# Shaping a minibinder for a bacterial methyltransferase

The binder covers a patch of bacterial methyltransferase type 11 made of a sheet edge and the helices and loops beside it. This surface offers nonpolar side chains, backbone groups available for hydrogen bonding, and several positive charges.

Target sequence: MNYFAPRTAAERYAKGRAYFHPLLIGRAREFLSLSEHLPRGLDVCCGTGLSSVALKEIAAGVVGVDGSAEMLAFAPKRSGITFCLADAENLPFGEGAFDILSVYQALHWLDKRKFLAEARRVLRAGGWLVVYDNYMTGRMVENEDFRPWFKETYMGRFPAPPRDRVSFAPGEPESEGFHLRLDMRFENEISFSPVGLIDFVTTHSNVITAVEGGSENINEVRAWLFENVRPFFGGLSEARFVFEAALWCLQRAAS

Starting minibinder, 63 residues: MSDEEEFLEEFLEELEEDPEDGIIEVRSKRSGRSVRLINVYFEEMDEEELRELVRFLYDILDN

Predicted structure:
């Protein structure tokens, strides 16, 4: 196993994240029943830009925004995508500028009321807010013993801060100027090699926090993960890991 | 000179300044809004791509 990881959290994030976004964006596209791309899309809290690339499935022109210039520096070059440094709660765009707005795995970090007000402002009437997440459940299809280790040993070493999962209370979309049109959950599987899984897991906020806070060394964390994770593969070069997807499609009200 | 033509001129001036942090800030005089772009992609754009970007930015700032 290569123990020399990229030095910055942003670079590790860019290299370690899986590209599953089309699974969820594709479900949103199917729901919207579009015959052609929408002209303008905005991807909020885009990080290193994979979700912005995925939004191109729905929108011809995409802007990706993030508050971190360090993350944006790793965003991929793609025709029709532009990256801007901006805060999700104070967007620099005009009223009604976008047809669709997406947020991947970031809404729980935001001031929800401020964000929804800005989303409503920059979306045209009848425009779409697509919120989606894809969470690792800790289930490995080929080996049931992985999940107890993940929940007990991994989470014991890298505890996640307490937080609620994203949800919308009854009536909340309407009070913020939206109609909730789709609220769905589905399981999906992502294949990883042992190294690929380690690359992915070290992009989780709990690991990033431990490493950036100085309590953990990234190369030592990767070595520990490899020694613990590799045996679960039992000679397989890749294994399938179960994720739980969540997808909301909210439509901006006419007023 | 139209507002869009002024926006294009300002954008080109910002590209020529080559800012230290790699962030290009371009402002629409009509709306007063501005965008802070990460300059990592501009050196690889041809003229047509750049014009399309400028028009796109102008539209979303003033729309």
């Amino acid at each position: 196993m290569n123990y020399f990881a990229p030095r910055t959290a942003a670079e590790r994030y860019a290299k370690g994240r899986a590209y599953f976004h089309p699974l969820l964006i594709g479900r949103a596209r199917e729901f919207l029943s579009l015959s052609e791309h929408l002209p303008r899309g905005l991807d909020v809290c885009c990080g290193t830009g994979l979700s912005s690339v995925a939004l191109k499935e729905i929108a011809a022109g995409v802007v990706g925004v993030d508050g971190s210039a360090e993350m944006l520096a790793f965003a991929p070059k793609r025709s029709g995508i532009t990256f801007c440094l901006a805060d999700a709660e104070n967007l620099p765009f005009g009223e009604g500028a976008f047809d669709i707005l997406s947020v991947y795995q970031a809404l729980h970090w935001l001031d929800k009321r401020k964000f929804l007000a800005e989303a409503r402002r920059v979306l045209r009437a009848g425009g779409w807010l697509v919120v989606y997440d894809n969470y690792m459940t800790g289930r490995m299809v080929e080996n049931e013993d992985f999940r107890p280790w993940f929940k007990e040993t991994y989470m014991g070493r890298f505890p996640a801060p307490p937080r609620d999962r994203v949800s919308f209370a009854p009536g909340e979309p309407e009070s913020e100027g939206f109609h909730l049109r789709l609220d769905m959950r589905f399981e999906n599987e992502i294949s990883f090699s042992p190294v690929g899984l380690i690359d992915f897991v070290t992009t989780h906020s709990n690991v990033i926090t431990a490493v950036e806070g100085g309590s953990e060394n990234i190369n030592e964390v990767r070595a520990w993960l490899f020694e613990n994770v590799r045996p679960f593969f039992g000679g397989l070069s890749e294994a399938r890991f179960v994720f739980e997807a969540a997808l909301w499609c909210l439509q901006r009200a006419a007023s | 000179m139209s507002d869009e033509e002024e926006f294009l001129e300002e954008f080109l001036e910002e590209l020529e300044e080559d800012p230290e942090d790699g962030i290009i800030e371009v402002r629409s005089k009509r709306s007063g809004r501005s965008v802070r772009l990460i300059n990592v992609y501009f050196e690889e754009m041809d003229e047509e791509e750049l014009r399309e970007l400028v028009r796109f930015l102008y539209d979303i700032l003033d729309n």

Every structure and effect on binding described here is computed, with no laboratory measurement behind it. Each design applies mutations to the best design so far, and mutated residues always belong to the binder.

## The binder's C-terminal end

How would you characterise the effect of L61V with N63A on binding?

Result: Favourable; predicted binding improves. In the binder's tail, N63 rests against target A97, and the smaller, nonpolar alanine also meets G94. Position 61 in helix 3 only grazes the target as either residue. Elsewhere, binder N39 gains contact with target K77 while binder E44 loses its salt bridge there. Neither mutation can be credited alone, and both are carried forward.

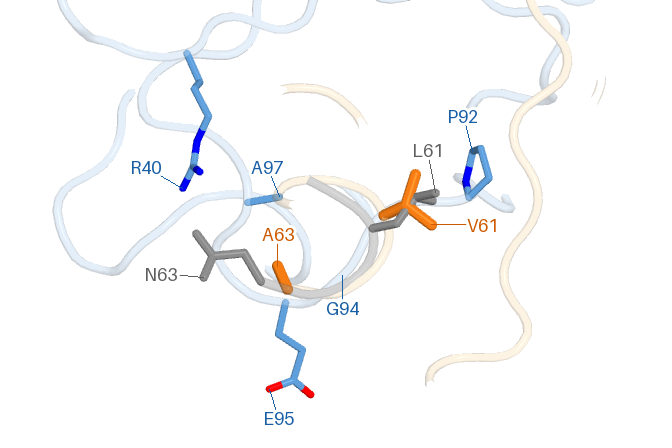
N63A and L61V near target G94 and A97, with old side chains gray, new ones orange and target residues blue. Throughout, dashed lines are the polar contacts of just the one model drawn; the text goes by what most predictions agree on, which may be fewer bonds.

Would L15V, V40I and I60V together be a gain or a loss?

Result: A large predicted loss. Binder I60 in helix 3 nestles against target R40, F93, A97 and F98, and the shorter valine gives up R40 and A97. Position 40 in helix 2 loses its glancing touch on target K77, while neighbouring binder N39 loses hydrogen bonds to the backbone of target L72, A73 and A75. Position 15 lies outside the interface. Either disturbed patch could explain the loss.

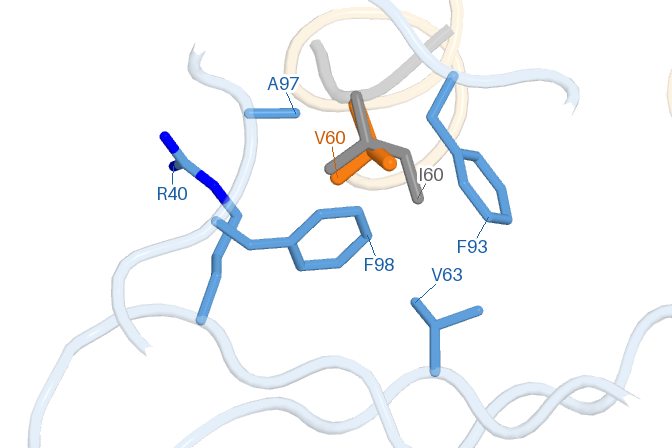
I60V among target R40, F93, A97 and F98.

## The sheet edge and its flanks

Is binding gained or reduced with S34R, L37K and F56N?

Result: Greatly reduced, in the prediction. Beforehand, S34 and L37 in binder strand 2 brush target P92 and T82 to C84 respectively, while F56 in helix 3 covers target R40, G61 and V63. The variant cannot be placed reliably, so its contacts are unknown. Adding positive charge near a partly nonpolar surface may contribute.

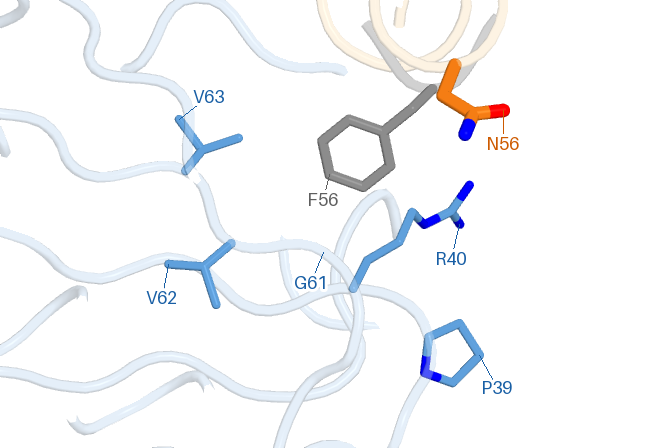
F56N, laid onto the earlier design's pose, near target R40, G61 and V63.

Is the R33V, Y41R, F56A variant worth synthesizing for tighter binding?

Result: No, it is predicted to bind far worse. The mutations replace side chains that lie against the target: R33 on F93, Y41 on K77 to S79, and F56 on R40, G61 and V63. No dependable bound arrangement emerges, so the blame cannot be divided.

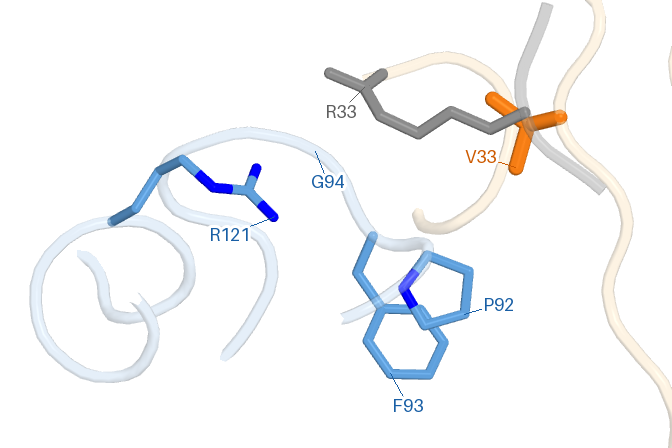
R33V, laid onto the earlier design's pose, near target F93 and R121.

What effect do I38L, Y41Q and E44D have on binding?

Result: Favourable; modelled binding improves. In strand 2, L38 touches target L72 and A73, whereas isoleucine touches A69 and L72 and pairs its backbone with F83. That pairing goes, but Q41 in helix 2 leaves the tyrosine's site and hydrogen-bonds to the backbone of target F83, a job that suits an amide. Binder D44, unlike the glutamate it replaces, forms a salt bridge with target K77, as does binder E43, and the backbone of binder V40 bonds to that lysine too. The benefit may come from the whole rearrangement, and all three mutations are carried forward.

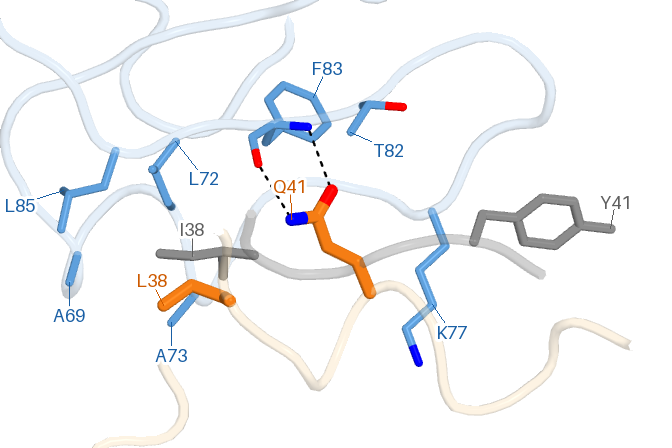
I38L and Y41Q beside target L72, A73, K77 and F83.

Would L37F, L38V and E43D amount to a gain or a loss?

Result: A predicted loss. F37 reaches target T82 as well as C84, and V38 restores backbone pairing with target F83 but leaves A73. The shorter D43 no longer bridges to target K77, and binder Q41 loses its hydrogen bond to F83. The added packing apparently does not repay these losses.

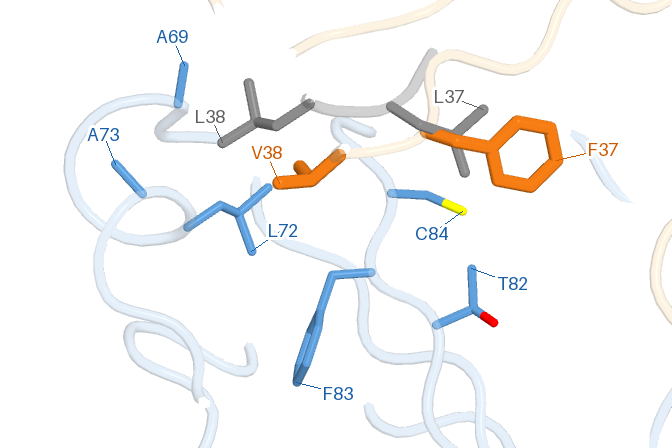
L38V and L37F near target L72, T82, F83 and C84.

Do S34V and R36L strengthen or reduce binding?

Result: They reduce it, as computed. Position 34 still skims target P92, and position 36 keeps its packing and backbone pairing with target L85. Binder R33 slips off target G94 and binder V35 off P92, although binder V61 gains a backbone bond to G94. Contacts at the mutated sites do not explain the decline.

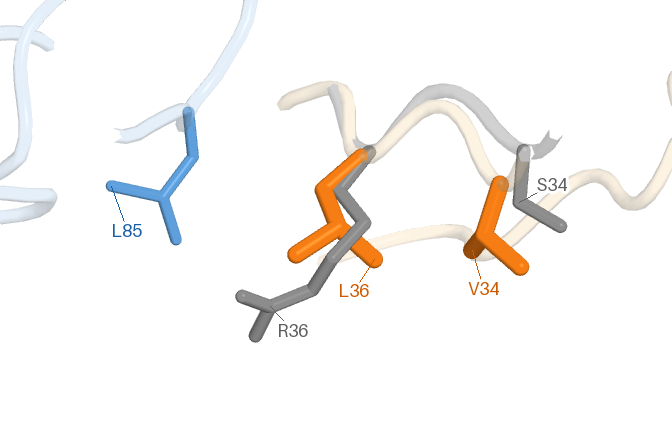
R36L and S34V with target L85.

For tighter binding, is the L38F, F56L variant worth making?

Result: No, expect much weaker binding. F38 keeps target L72 and A73 and adds A69, while L56 retains target R40 but loses G61 and V63. The ring at 38 may be too bulky beside the target helix, or the lost coverage at 56 may matter. This design cannot separate the two.

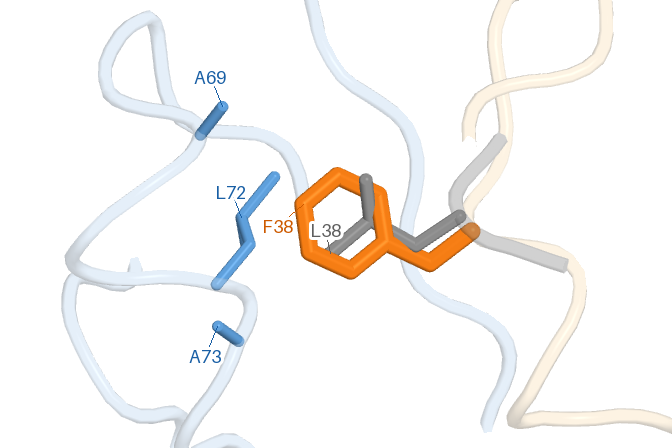
L38F against target A69, L72 and A73.

## Helix 3, the tail and their neighbours

How would you describe the effect of V35L with L53N?

Result: Neutral; predicted binding is about the same. L35 in strand 2 extends from target P92 to F93, and N53 in helix 3 exchanges nonpolar contact with target T82 for a hydrogen bond. Threonine has both a methyl and a hydroxyl, so either partner is plausible. Binder E43 loses its bridge to target K77. Neither mutation is kept.

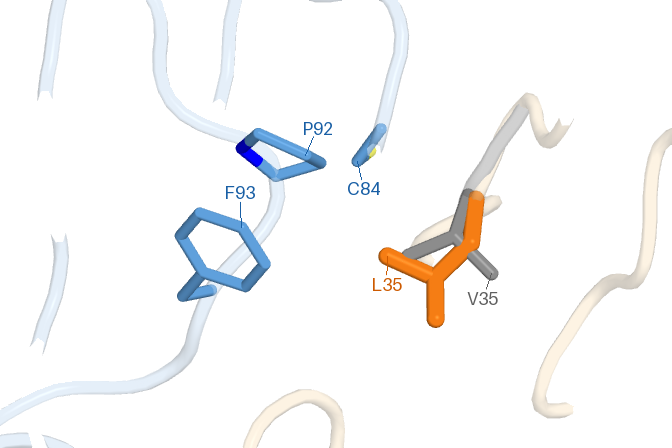
V35L near target C84, P92 and F93.

Are L53R, F56E and A63Q a gain or a loss?

Result: Neither, in the prediction, so the best design so far stands. R53 replaces packing on target T82 with hydrogen bonds to T82 and the I81 backbone. Q63 keeps the alanine's contacts and bonds to the backbone of target A97. Meanwhile E56 abandons the phenylalanine's patch, and the salt bridges to target K77 disappear. The new bonds may offset these losses.

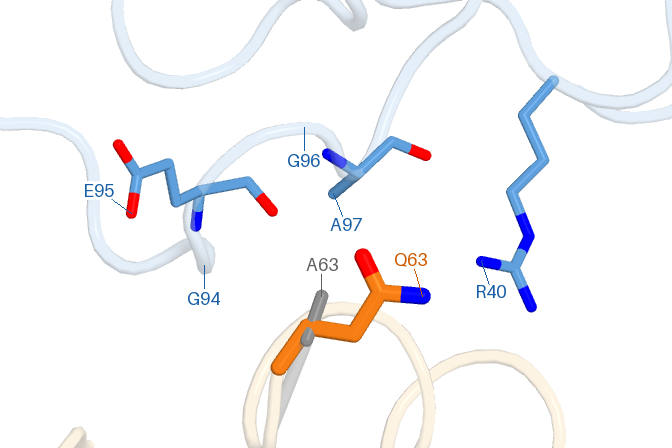
A63Q beside target G94, E95 and A97.

Is binding gained or reduced with R33Q, D59W and A63N?

Result: Sharply reduced, as modelled. Binder R33 lies along target P92, F93 and G94 and bonds to the F93 backbone, despite the like charge of target R121 nearby. Glutamine keeps only P92. W59 touches target R40 and A97 but cannot replace the aspartate's salt bridge to R40, and N63 trades contact with target G94 for a bond to the E95 backbone. Losing arginine's reach and aspartate's charge is a plausible cause.

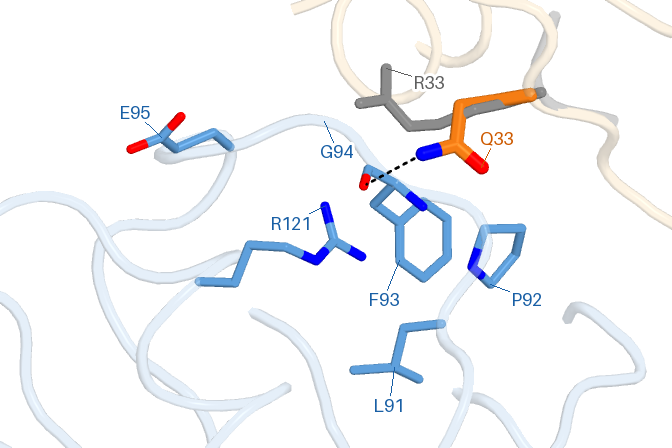
R33Q near target P92, F93, G94 and R121.

Does the Q41Y, A63N variant merit synthesis if tighter binding is the goal?

Result: No, its predicted binding is far worse. Both mutations restore starting residues. Y41 touches target A75, K77 and F83 and bonds to the backbone of L72 and A75, but loses the glutamine's bond to F83. N63 bonds to the backbone of target E95 and gives up the alanine's packing on G94 and A97. Binder E43 also releases target K77. Where a contact forms seems to matter more than simply adding one.

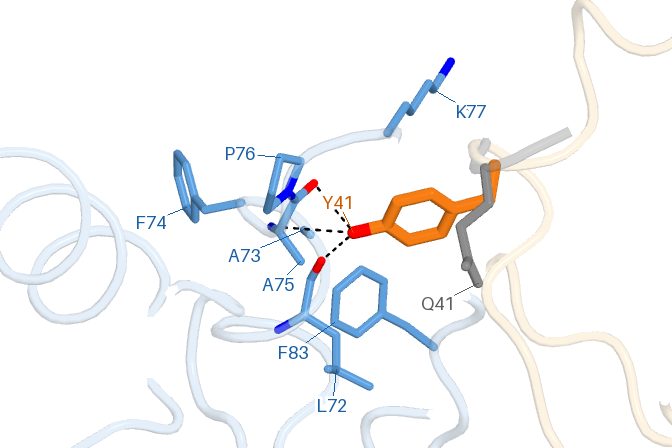
Q41Y among target L72, A75, K77 and F83.

## The nonpolar patch around target F93

How do E10K, P19G and I60V affect binding?

Result: Neutrally; computed binding is essentially unaltered, and the mutations are not kept. Positions 10 and 19 make no lasting target contact. V60 loses target R40 but holds F93, A97, F98 and the backbone bond to G94. Valine can evidently serve here, which suggests that the earlier loss with I60V depends on its companion mutations or that design's background.

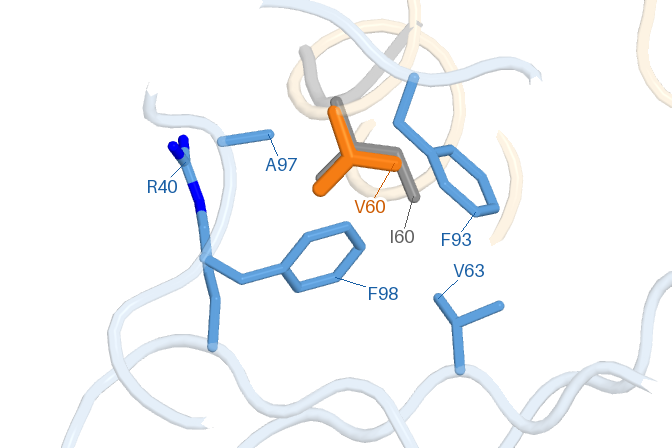
I60V beside target R40, F93, A97 and F98.

Would V35F with L37I be a gain or a loss?

Result: A large loss in predicted binding. F35 shifts from target P92 to C84 and F93, I37 stays on target C84, and binder R33 loses target G94. These modest changes explain little, though a larger ring and altered branching may fit poorly between strand 2 and its neighbours.

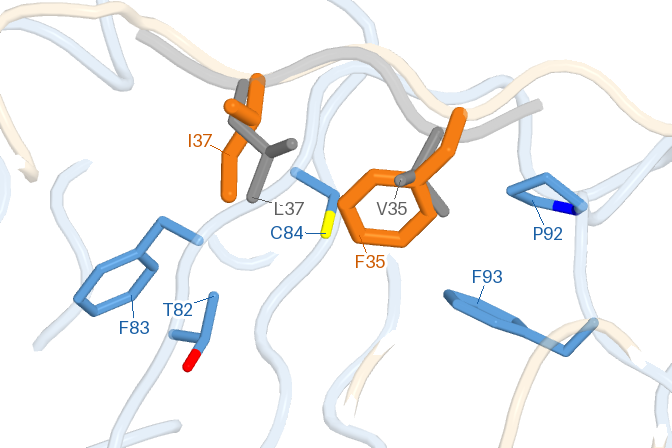
L37I and V35F near target C84, P92 and F93.

Does binding rise or fall with R33K, L38E and D59G?

Result: It is predicted to fall steeply. The variant has no trustworthy placement, so only the old contacts offer clues. Lysine may not reproduce the hold of R33 on target P92 to G94, and glutamate brings charge to nonpolar target L72 and A73. Glycine removes the partner of target R40 and may loosen helix 3.

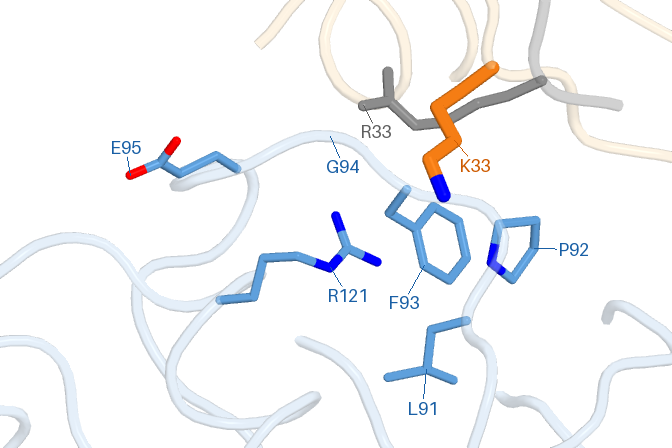
R33K, laid onto the earlier design's pose, near target P92, F93 and G94.

Is the R36W, I60S, V61E variant worth making for a tighter complex?

Result: No, it is expected to bind far more weakly. Its position on the target is uncertain. Beforehand, R36 lies on target L85, I60 fills the patch at target F93, A97 and F98, and V61 skirts that patch. A small polar serine with a glutamate beside it probably suits this greasy surface poorly, though tryptophan may contribute too.

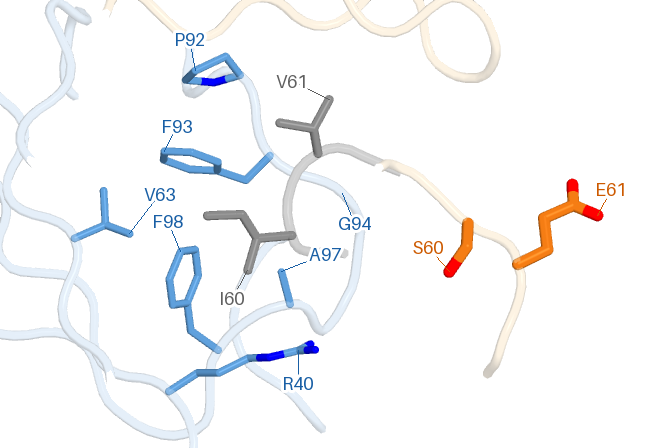
I60S and V61E, laid onto the earlier design's pose, near target F93, A97 and F98.

## Around target T82, K77 and R40

How would you characterise V35L combined with L57I?

Result: Unfavourable; predicted binding suffers greatly. L35 again adds target F93, while position 57 in helix 3 loses its faint touch on target T82. Binder L38 leaves target A73, and binder Q41 loses its bond to F83. Since V35L is tolerated alongside L53N, suspicion falls on I57 or this particular pairing. Branching close to the backbone may disturb the helix's packing.

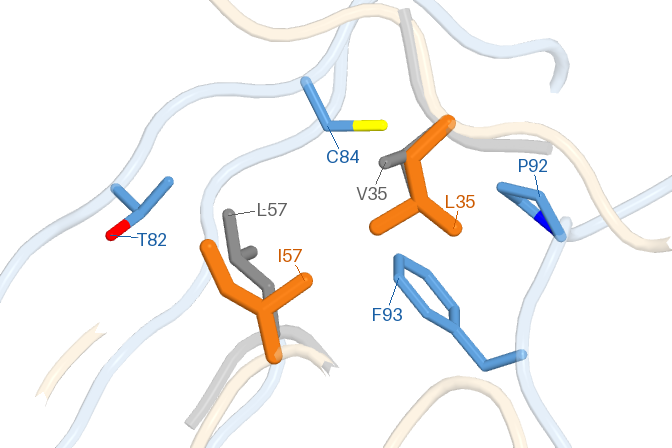
V35L and L57I near target T82, P92 and F93.

Would D44Y and F56E be a gain or a loss?

Result: Neither; modelled binding stays about level, and the mutations are not kept. Y44 forfeits the salt bridge to target K77, and E56 only brushes target R40, leaving G61 and V63. The contacts do not explain this tolerance, but F56E is again part of a neutral design, so the ring seems dispensable.

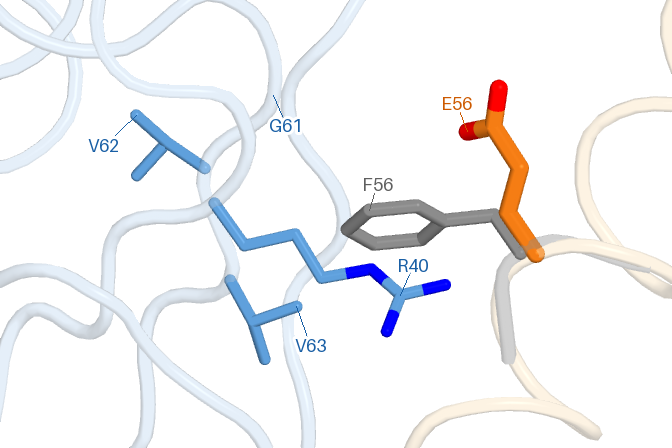
F56E near target R40, G61 and V63.

## The whole interface

The best design overall carries I38L, Y41Q, E44D, L61V and N63A. It is predicted to bind far better than the start, with a confidently modelled interface.

Final sequence: MSDEEEFLEEFLEELEEDPEDGIIEVRSKRSGRSVRLLNVQFEDMDEEELRELVRFLYDIVDA

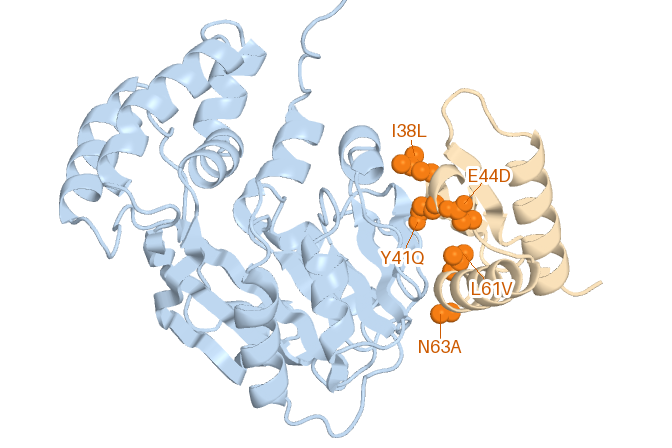
The final complex, with the target pale blue, the binder pale orange and side chains that differ from the start as orange spheres.

The predictions favour a binder whose strand 2 pairs its backbone with target L85 at position 36, with moderately sized nonpolar residues at 35, 37 and 38, and arginine at 33 lying along target P92 to G94. They favour glutamine at 41 for the backbone of target F83, and acidic residues facing target K77 from 43 and 44 and target R40 from 59. A branched nonpolar residue at 60 suits target F93, A97 and F98, and alanine or glutamine fits at 63.

Binder positions 44, 53 and 56 tolerate some substitutions. The predictions disfavour combinations that put aromatic rings at 35, 37 or 38, charge at 37 or 38, or serine at 60, and those that replace R33 or D59. Because every mutation here has companions, each single-position preference remains an inference.